The target is prefoldin subunit beta from Archaea: MAHMEKDTEDKLSQLQLVEQNLQSFLLQKQNLQMQLMEVESALTEIDKTENAYRIIGSLMVAARKDELKKELKSKQEMLNMRINSVEKQEDKLREKASKMQSEVLEQMKGK

The starting binder is a nanobody, numbered sequentially along its chain: EVQLVESGGGLVQAGGSLRLSCAASGFSVRLNRMYWYRQAPGKQRVVVASILTGGATDYSNSVKGRFTISRDNAKNTVYLQMNSLKPEDTAVYYCARRDDRGIFPVFHWGQGTQVTVSS

In silico complex, binder last:
């Protein structure tokens, strides 16, 4: 540590924060993927049944099959968009981390 | 065990088309970011196209408008449709799965399929 520059110490601390932020995004993405799988399963099953139902609180209510499919497809699109957005944010953080790691390695290699 | 098997490569004349396939096993293509890379003789492996978990696609500038990445989640397969092929597209094409566990992604590669475009 006595031979390490302040700038290098700051970059190592930022890398730790980036790792923490990436873990948060990974958990968010896992949650979105679970919701997406449920929606896609419902879309598959709705084509196999004559009747469709919706749960409102503790009640099972008859629903129009075509309208329920439209709502499920809209939710599927929204979930896909959110997952794509999370992955783009992960990429930005990983690019930042890659640059910081390369700079730290060059600083240590030079000294 | 993760495995990726590319197929569909071959010899084609300039201006022609090919469709590459990547059959995946050991994971779901629907839940993973998938890529096509290529490696021309004597050069480094470079990205050609990608498809995000949510289905958004991206392409290198050299192939935009000519190549299309797609997937069939039911067949667990990723495709690369290559149109208007040029001799500069000659390369080994690799399918890749991106594993995002941790700060730096790890890629799992297939063995590749050769594409040769003659003038």
């Amino acid at each position: 540590m006595a031979h390490m520059e302040k700038d290098t110490e700051d970059k190592l601390s930022q890398l730790q924060l980036v790792e923490q932020n990436l873990q948060s995004f990974l958990l968010q993405k896992q949650n979105l993927q679970m919701q997406l799988m449920e929606v896609e399963s419902a879309l598959t099953e709705i084509d196999k049944t004559e009747n469709a139902y919706r749960i409102i609180g503790s009640l099972m209510v008859a629903a129009r099959k075509d309208e329920l499919k439209k709502e499920l497809k809209s939710k599927q699109e929204m979930l896909n968009m959110r997952i794509n957005s999370v992955e783009k944010q992960e990429d930005k953080l990983r690019e930042k981390a890659s640059k910081m790691q390369s700079e730290v390695l060059e600083q240590m290699k030079g000294k | 065990e993760v495995q990726l098997v590319e197929s569909g490569g071959g010899l084609v004349q300039a201006g022609g088309s090919l469709r590459l396939s990547c059959a995946a096993s050991g994971f779901s293509v629907r839940l993973n970011r998938m890529y096509w890379y290529r490696q021309a003789p004597g050069k480094q492996r470079v990205v050609v196209a990608s498809i995000l978990t949510g289905g958004a696609t991206d392409y290198s500038n050299s192939v935009k408008g000519r190549f299309t990445i797609s997937r069939d989640n039911a067949k667990n397969t990723v495709y690369l449709q290559m149109n208007s092929l040029k001799p500069e597209d000659t390369a080994v094409y690799y399918c890749a799965r991106r594993d995002d566990r941790g700060i730096f992604p790890v890629f799992h590669w297939g063995q590749g399929t050769q594409v040769t475009v003659s003038s």

All structures and binding outcomes described here come from computational prediction, and none has been measured.

The first candidate changes the binder's G to I at position 55 in CDR2 and P to S at position 105 in CDR3. G55 makes a backbone hydrogen bond to target N84, while P105 only grazes target R94. With both changes, the modelled complex seems far more loosely bound, and the nanobody has no reliable placement. A branched side chain may distort the backbone that meets N84, though losing the proline's stiffness could also matter.

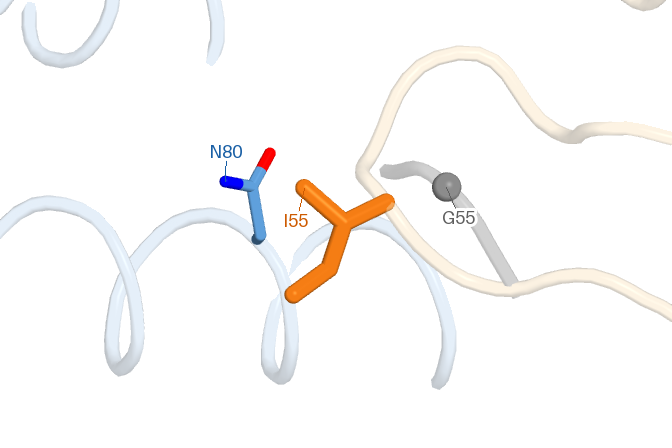
G to I at position 55 is shown near target N80, with the old side chain gray, the new one orange and the target residue blue. In every panel, a dashed line is a polar contact in that particular model; the text follows the consensus of the predictions, so the two can differ.

Next comes R to S at position 101, a CDR3 residue with no steady hold on the target. Built into the incumbent, still the starting design, the change is predicted to loosen binding. The serine makes no steady contact either. Binder R33 gains polar bonds to target E87 but approaches the like charge of target K29, and binder L52 and T53 lose their packing against target N84, K88 and I83. The cost therefore looks indirect.

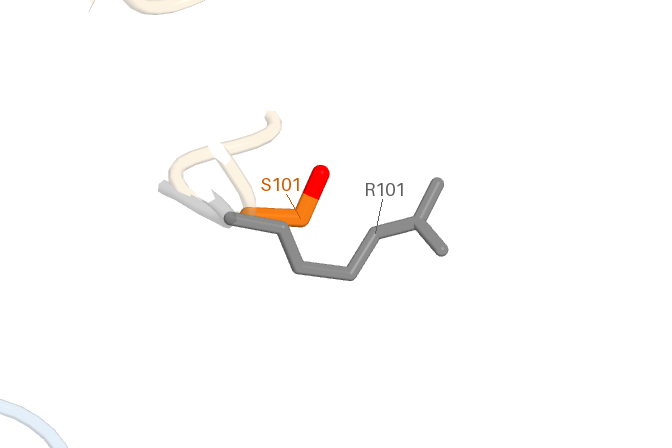
R to S at position 101 is shown with no target residue near enough to draw.

A to S at position 56 adds a hydroxyl to a CDR2 residue resting against target N84. The predicted verdict is a loss of binding, with no dependable pose. Perhaps the hydroxyl gives up water without finding a partner, in a spot that suits a plain methyl group.

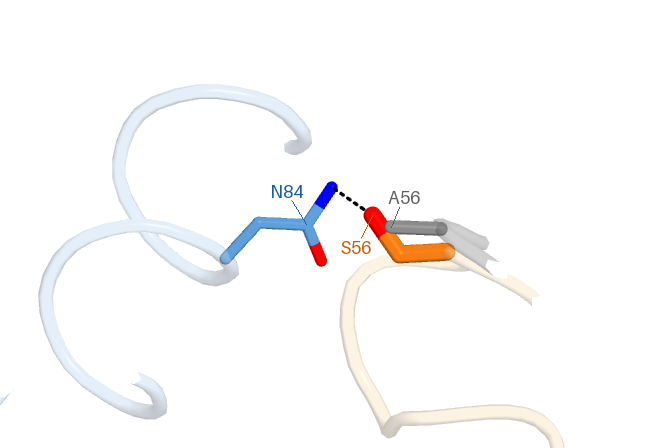
A to S at position 56 is shown beside target N84.

The next candidate pairs R to N at position 30 with D to E at position 100. In CDR1, R30 lies against target E40 and forms a salt bridge with it. D100 bridges to target K29 and R94, also meets R94 through packing and a backbone hydrogen bond, and sits near the like charge of target E90. Compared with the incumbent, the pair is predicted to reduce affinity sharply. No trustworthy pose emerges. Asparagine cannot keep the salt bridge and glutamate may overreach its partners, but the two effects cannot be separated.

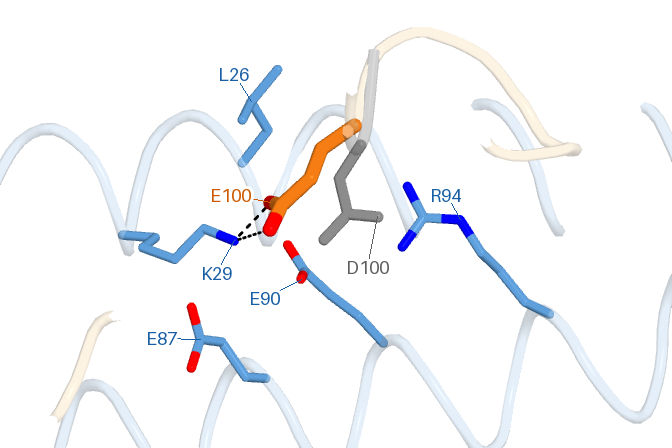
D to E at position 100 is shown among target L26, K29, E87, E90 and R94.

R to Y at position 30 and L to K at position 31 alter neighbors that engage target E40 and M37, respectively. The predicted outcome is a large loss of affinity, and the binding mode becomes uncertain. Plausibly E40 misses its positive partner, while lysine makes a poor substitute for leucine against a greasy methionine.

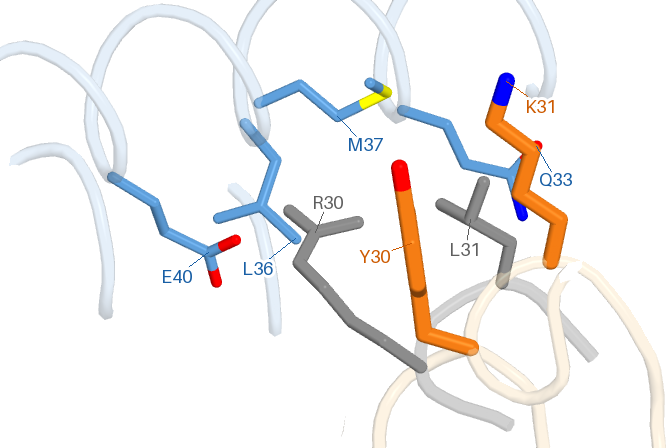
R to Y at position 30 and L to K at position 31 are shown with target Q33, L36, M37 and E40.

R to K at position 33 swaps one basic residue for another in CDR1, where the arginine lies along target E87 and pairs with target D91. With lysine, the modelled complex seems more loosely bound and lacks a settled pose. Charge alone is apparently insufficient, and the site probably uses the reach and flat, hydrogen-bonding head of arginine.

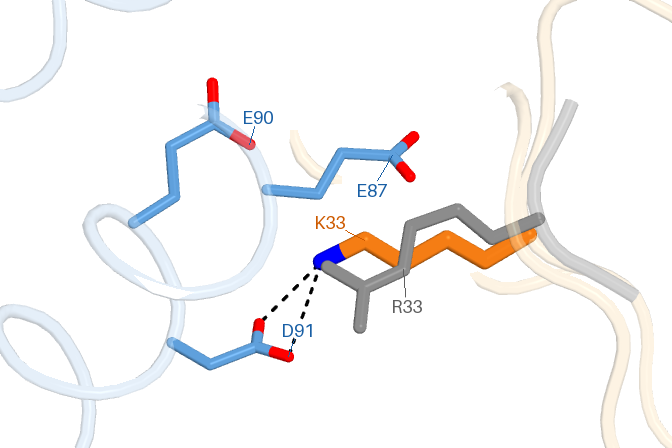
R to K at position 33 is shown with target E87, E90 and D91.

Another candidate combines R to T at position 30, the partner of target E40, with I to V at position 103. I103 nestles against target E19 and L22 and makes a backbone hydrogen bond to target R94. Introduced into the incumbent, these changes are expected to loosen binding greatly. The nanobody cannot be placed with confidence. Both side chains get shorter, so the cause could be a lost salt bridge, thinner packing or both.

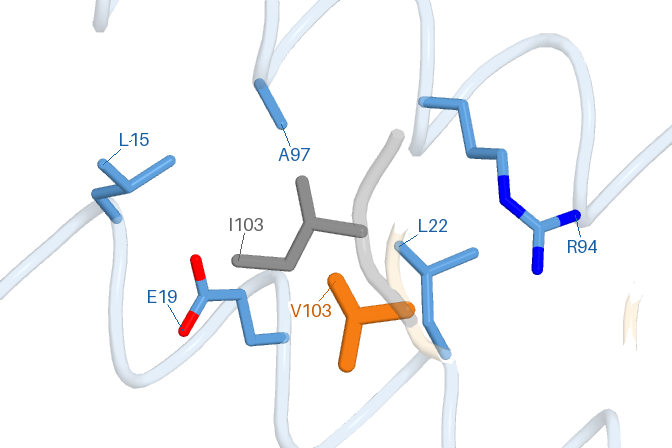
I to V at position 103 is shown with target L15, E19, L22, R94 and A97.

R to N at position 33 then comes with D to W at position 100. The arginine pairs with target D91, and the aspartate with target K29 and R94. The computed verdict is a heavy loss, without a credible pose. Removing both charges likely strips the middle of the interface of its salt bridges, and the indole may add crowding.

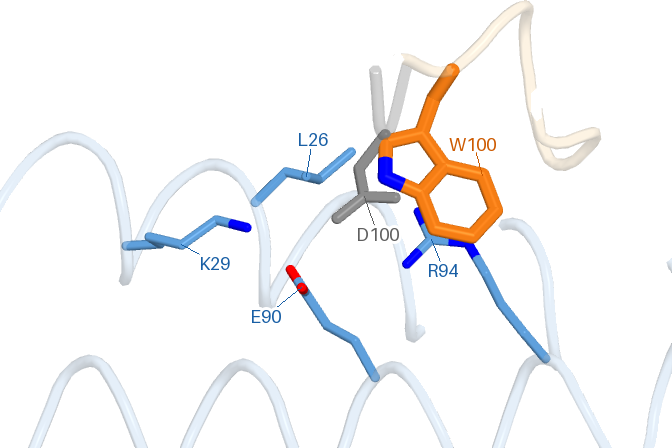
D to W at position 100 is laid onto the earlier design's pose, near target L26, K29, E90 and R94.

R to K at position 33 returns alongside L to T at position 52. R33 engages target E87 and D91, and L52 leans on target N84 and K88. Relative to the incumbent, the pair is predicted to reduce affinity severely, and no clear docking results. Since the lysine alone costs less, the small polar threonine probably adds harm by covering less of the helix.

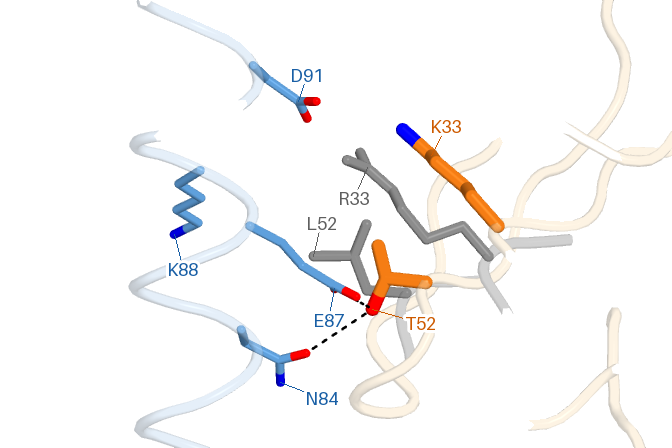
L to T at position 52 and R to K at position 33 are shown with target N84, E87, K88 and D91.

R to N at position 33 now appears alone, again replacing the contact with target E87 and D91. The predicted outcome is a large loss of affinity, with the pose unresolved. Asparagine fares worse than lysine, which suggests that length and positive charge preserve part of what arginine provides.

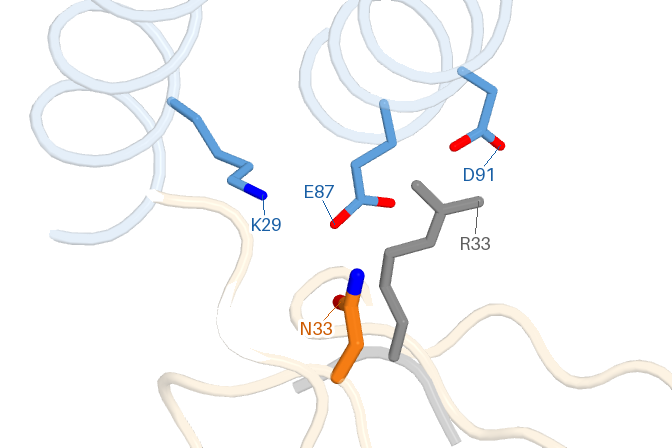
R to N at position 33 is shown with target K29, E87 and D91.

F to Q at position 104 replaces a CDR3 ring that rests on target Q101. With glutamine, the modelled complex seems more tightly bound, and this candidate becomes the incumbent. The new side chain has no steady contact with the target, so the contacts do not explain the gain.

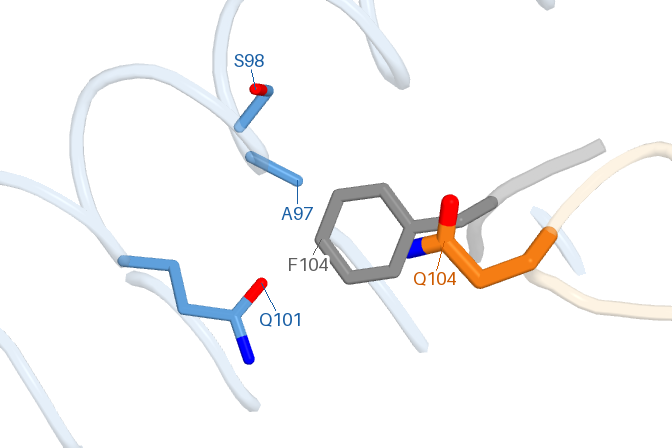
F to Q at position 104 is shown with target A97, S98 and Q101.

On that background come L to Y at position 52 and R to E at position 98. L52 touches target N84 and K88, while R98 pairs with target D91 but lies close to the positive target R94. Engineered into the incumbent, the changes are predicted to tighten binding, and both are carried forward. Y52 lies against target E87 and K88 and hydrogen-bonds to D91, and E98 forms a salt bridge with R94. Binder L31 gains a backbone hydrogen bond to target Q33, and binder I103 trades its backbone bond to R94 for packing against target A97. The changes look complementary, with glutamate turning repulsion into attraction while tyrosine takes over D91, but neither is tested alone.

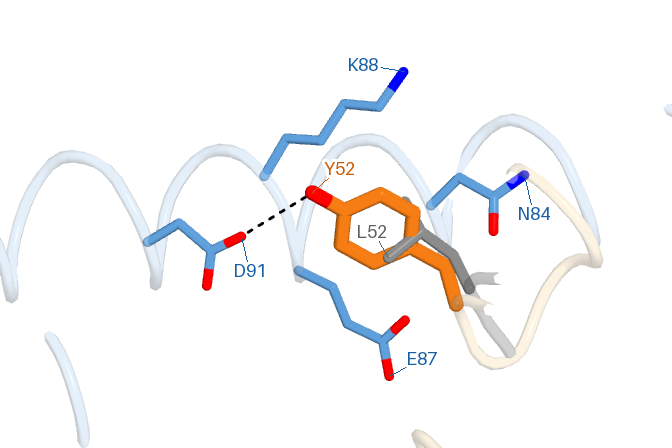
L to Y at position 52 is shown with target N84, E87, K88 and D91.

The next candidate has R to Y at position 30 and G to Y at position 55. In this incumbent, R30 touches target L36, pairs with E40 and hydrogen-bonds to N80, while G55 keeps its backbone bond to target N84. The prediction for binding is a steep loss, with no reliable placement. Both positions have featured in earlier losses, and either the missing arginine or bulk in the glycine turn could be responsible.

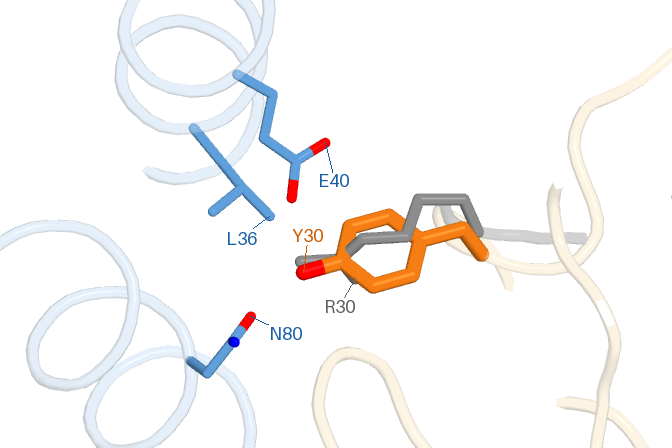
R to Y at position 30 is laid onto the earlier design's pose, beside target L36, E40 and N80.

E to R at position 98 is combined with R to S at position 101. E98 pairs with target R94, and R101 only brushes target L26 and R94. Against the incumbent, this candidate is predicted to reduce affinity greatly. R98 regains target D91 but again sits near R94, and S101 just skims L26. The binder's L31 bond to target Q33 goes, as does packing against target I83 and A97, although binder T53 now rests on target E87 and binder I103 recovers its backbone bond. Renewed repulsion probably contributes, but the serine was also unfavorable by itself.

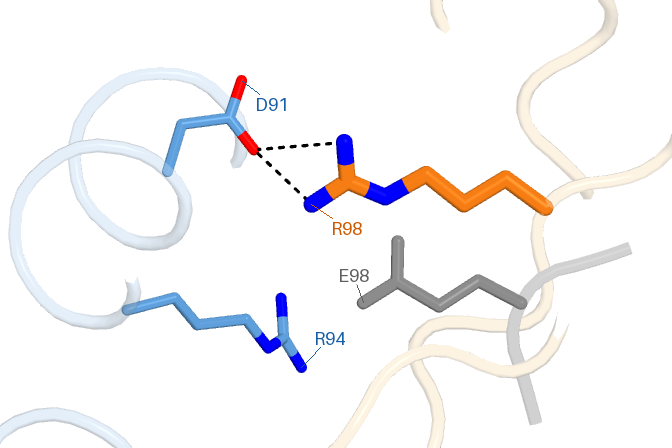
E to R at position 98 is shown with target D91 and R94.

R to Y at position 30 is next tried with R to D at position 101. R30 holds target L36, E40 and N80, whereas R101 hardly reaches target L26 and R94. The predicted outcome is a loss of affinity. Y30 finds no lasting contact. D101 packs against L26, forms salt bridges with target K29 and R94 and makes a backbone bond to R94, though it lies near the negative target E90. These new contacts apparently fail to repay the loss of R30.

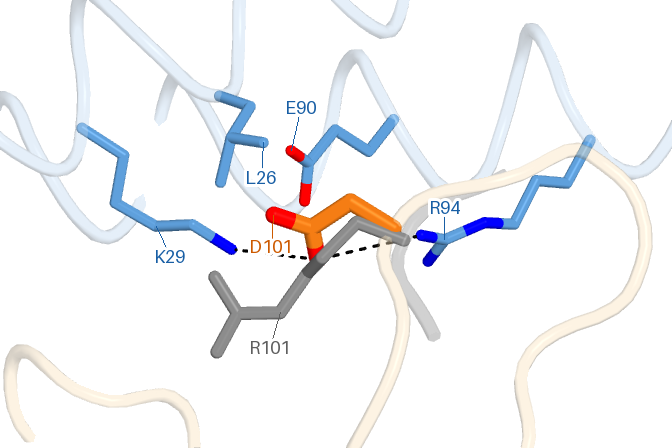
R to D at position 101 is shown with target L26, K29, E90 and R94.

D to S at position 100 and Q to Y at position 104 replace residues that, in the incumbent, only graze target R94 and Q101, respectively. With both, the modelled complex seems more tightly bound, and the candidate takes over as incumbent. S100 hydrogen-bonds to target K29. Y104 hydrogen-bonds to target E19 and Q101 and lies against E19, L22 and A97. Binder I103 shifts from A97 to target Q23 and regains a backbone bond to R94, while binder G102 loses its own. Tyrosine may succeed by combining a packing surface with a hydroxyl that the original phenylalanine lacked, though the serine may share the credit.

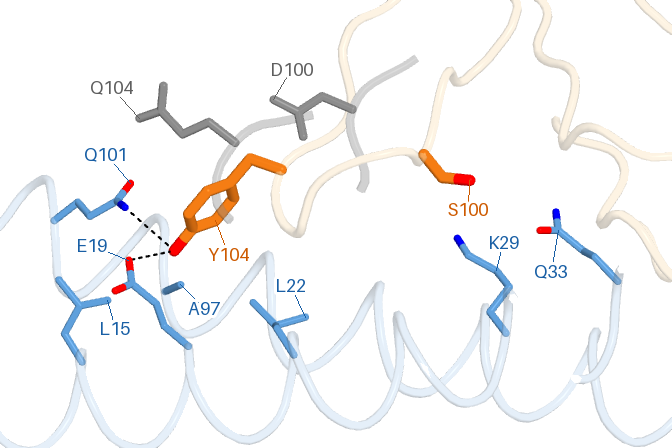
Q to Y at position 104 and D to S at position 100 are shown with the old binder laid onto the new pose, near target E19, L22, K29, A97 and Q101.

G to L at position 54 adds a side chain where CDR2 makes a backbone hydrogen bond to target N84. Placed in the incumbent, it is expected to loosen binding drastically, and no convincing pose remains. The turn probably sits too close to the helix to admit leucine, or needs backbone angles that favor glycine.

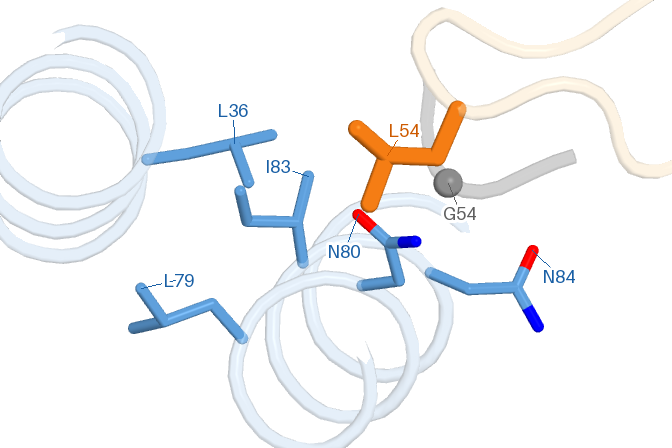
G to L at position 54 is shown with target L36, L79, N80, I83 and N84.

The best design overall carries L to Y at position 52, R to E at position 98, D to S at position 100 and F to Y at position 104, the last by way of glutamine. Its interface is confidently modelled, and it is predicted to bind far better than the start.

Its sequence is: EVQLVESGGGLVQAGGSLRLSCAASGFSVRLNRMYWYRQAPGKQRVVVASIYTGGATDYSNSVKGRFTISRDNAKNTVYLQMNSLKPEDTAVYYCAREDSRGIYPVFHWGQGTQVTVSS

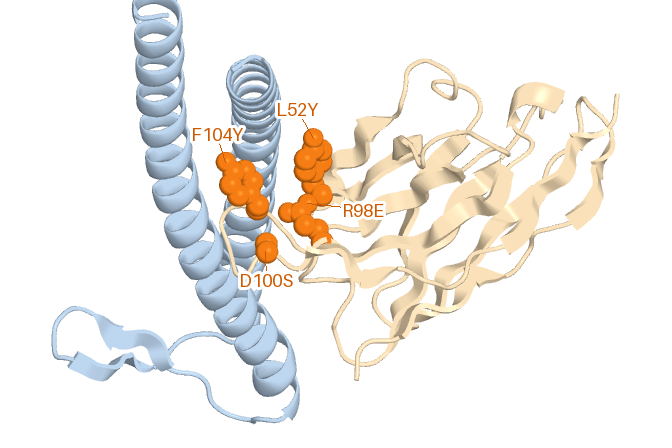
The whole final complex is shown with the target pale blue, the binder pale orange and the side chains that differ from the start as orange spheres.

On this helical, highly charged target, the predictions favor a binder that matches charge locally. In CDR1 they favor arginine at 30 for target E40, leucine at 31 against target M37, and arginine at 33 for target E87 and D91. The case for R33 is the firmest, because single changes test it. In CDR2 they favor tyrosine at 52 reaching target D91, T53 against target I83 and E87, and small residues at 54 to 56 beside target N84. In CDR3 they favor an acid at 98 facing target R94, a small polar residue at 100 for target K29, and isoleucine at 103 with tyrosine at 104 over target E19 and L22. Several of these preferences rest on paired changes.

The predictions argue against adding bulk to the CDR2 turn, replacing either CDR1 arginine at the interface, even with lysine at 33, or returning a positive charge to position 98. They also caution against treating a residue with little direct contact, such as binder R101, as free to change.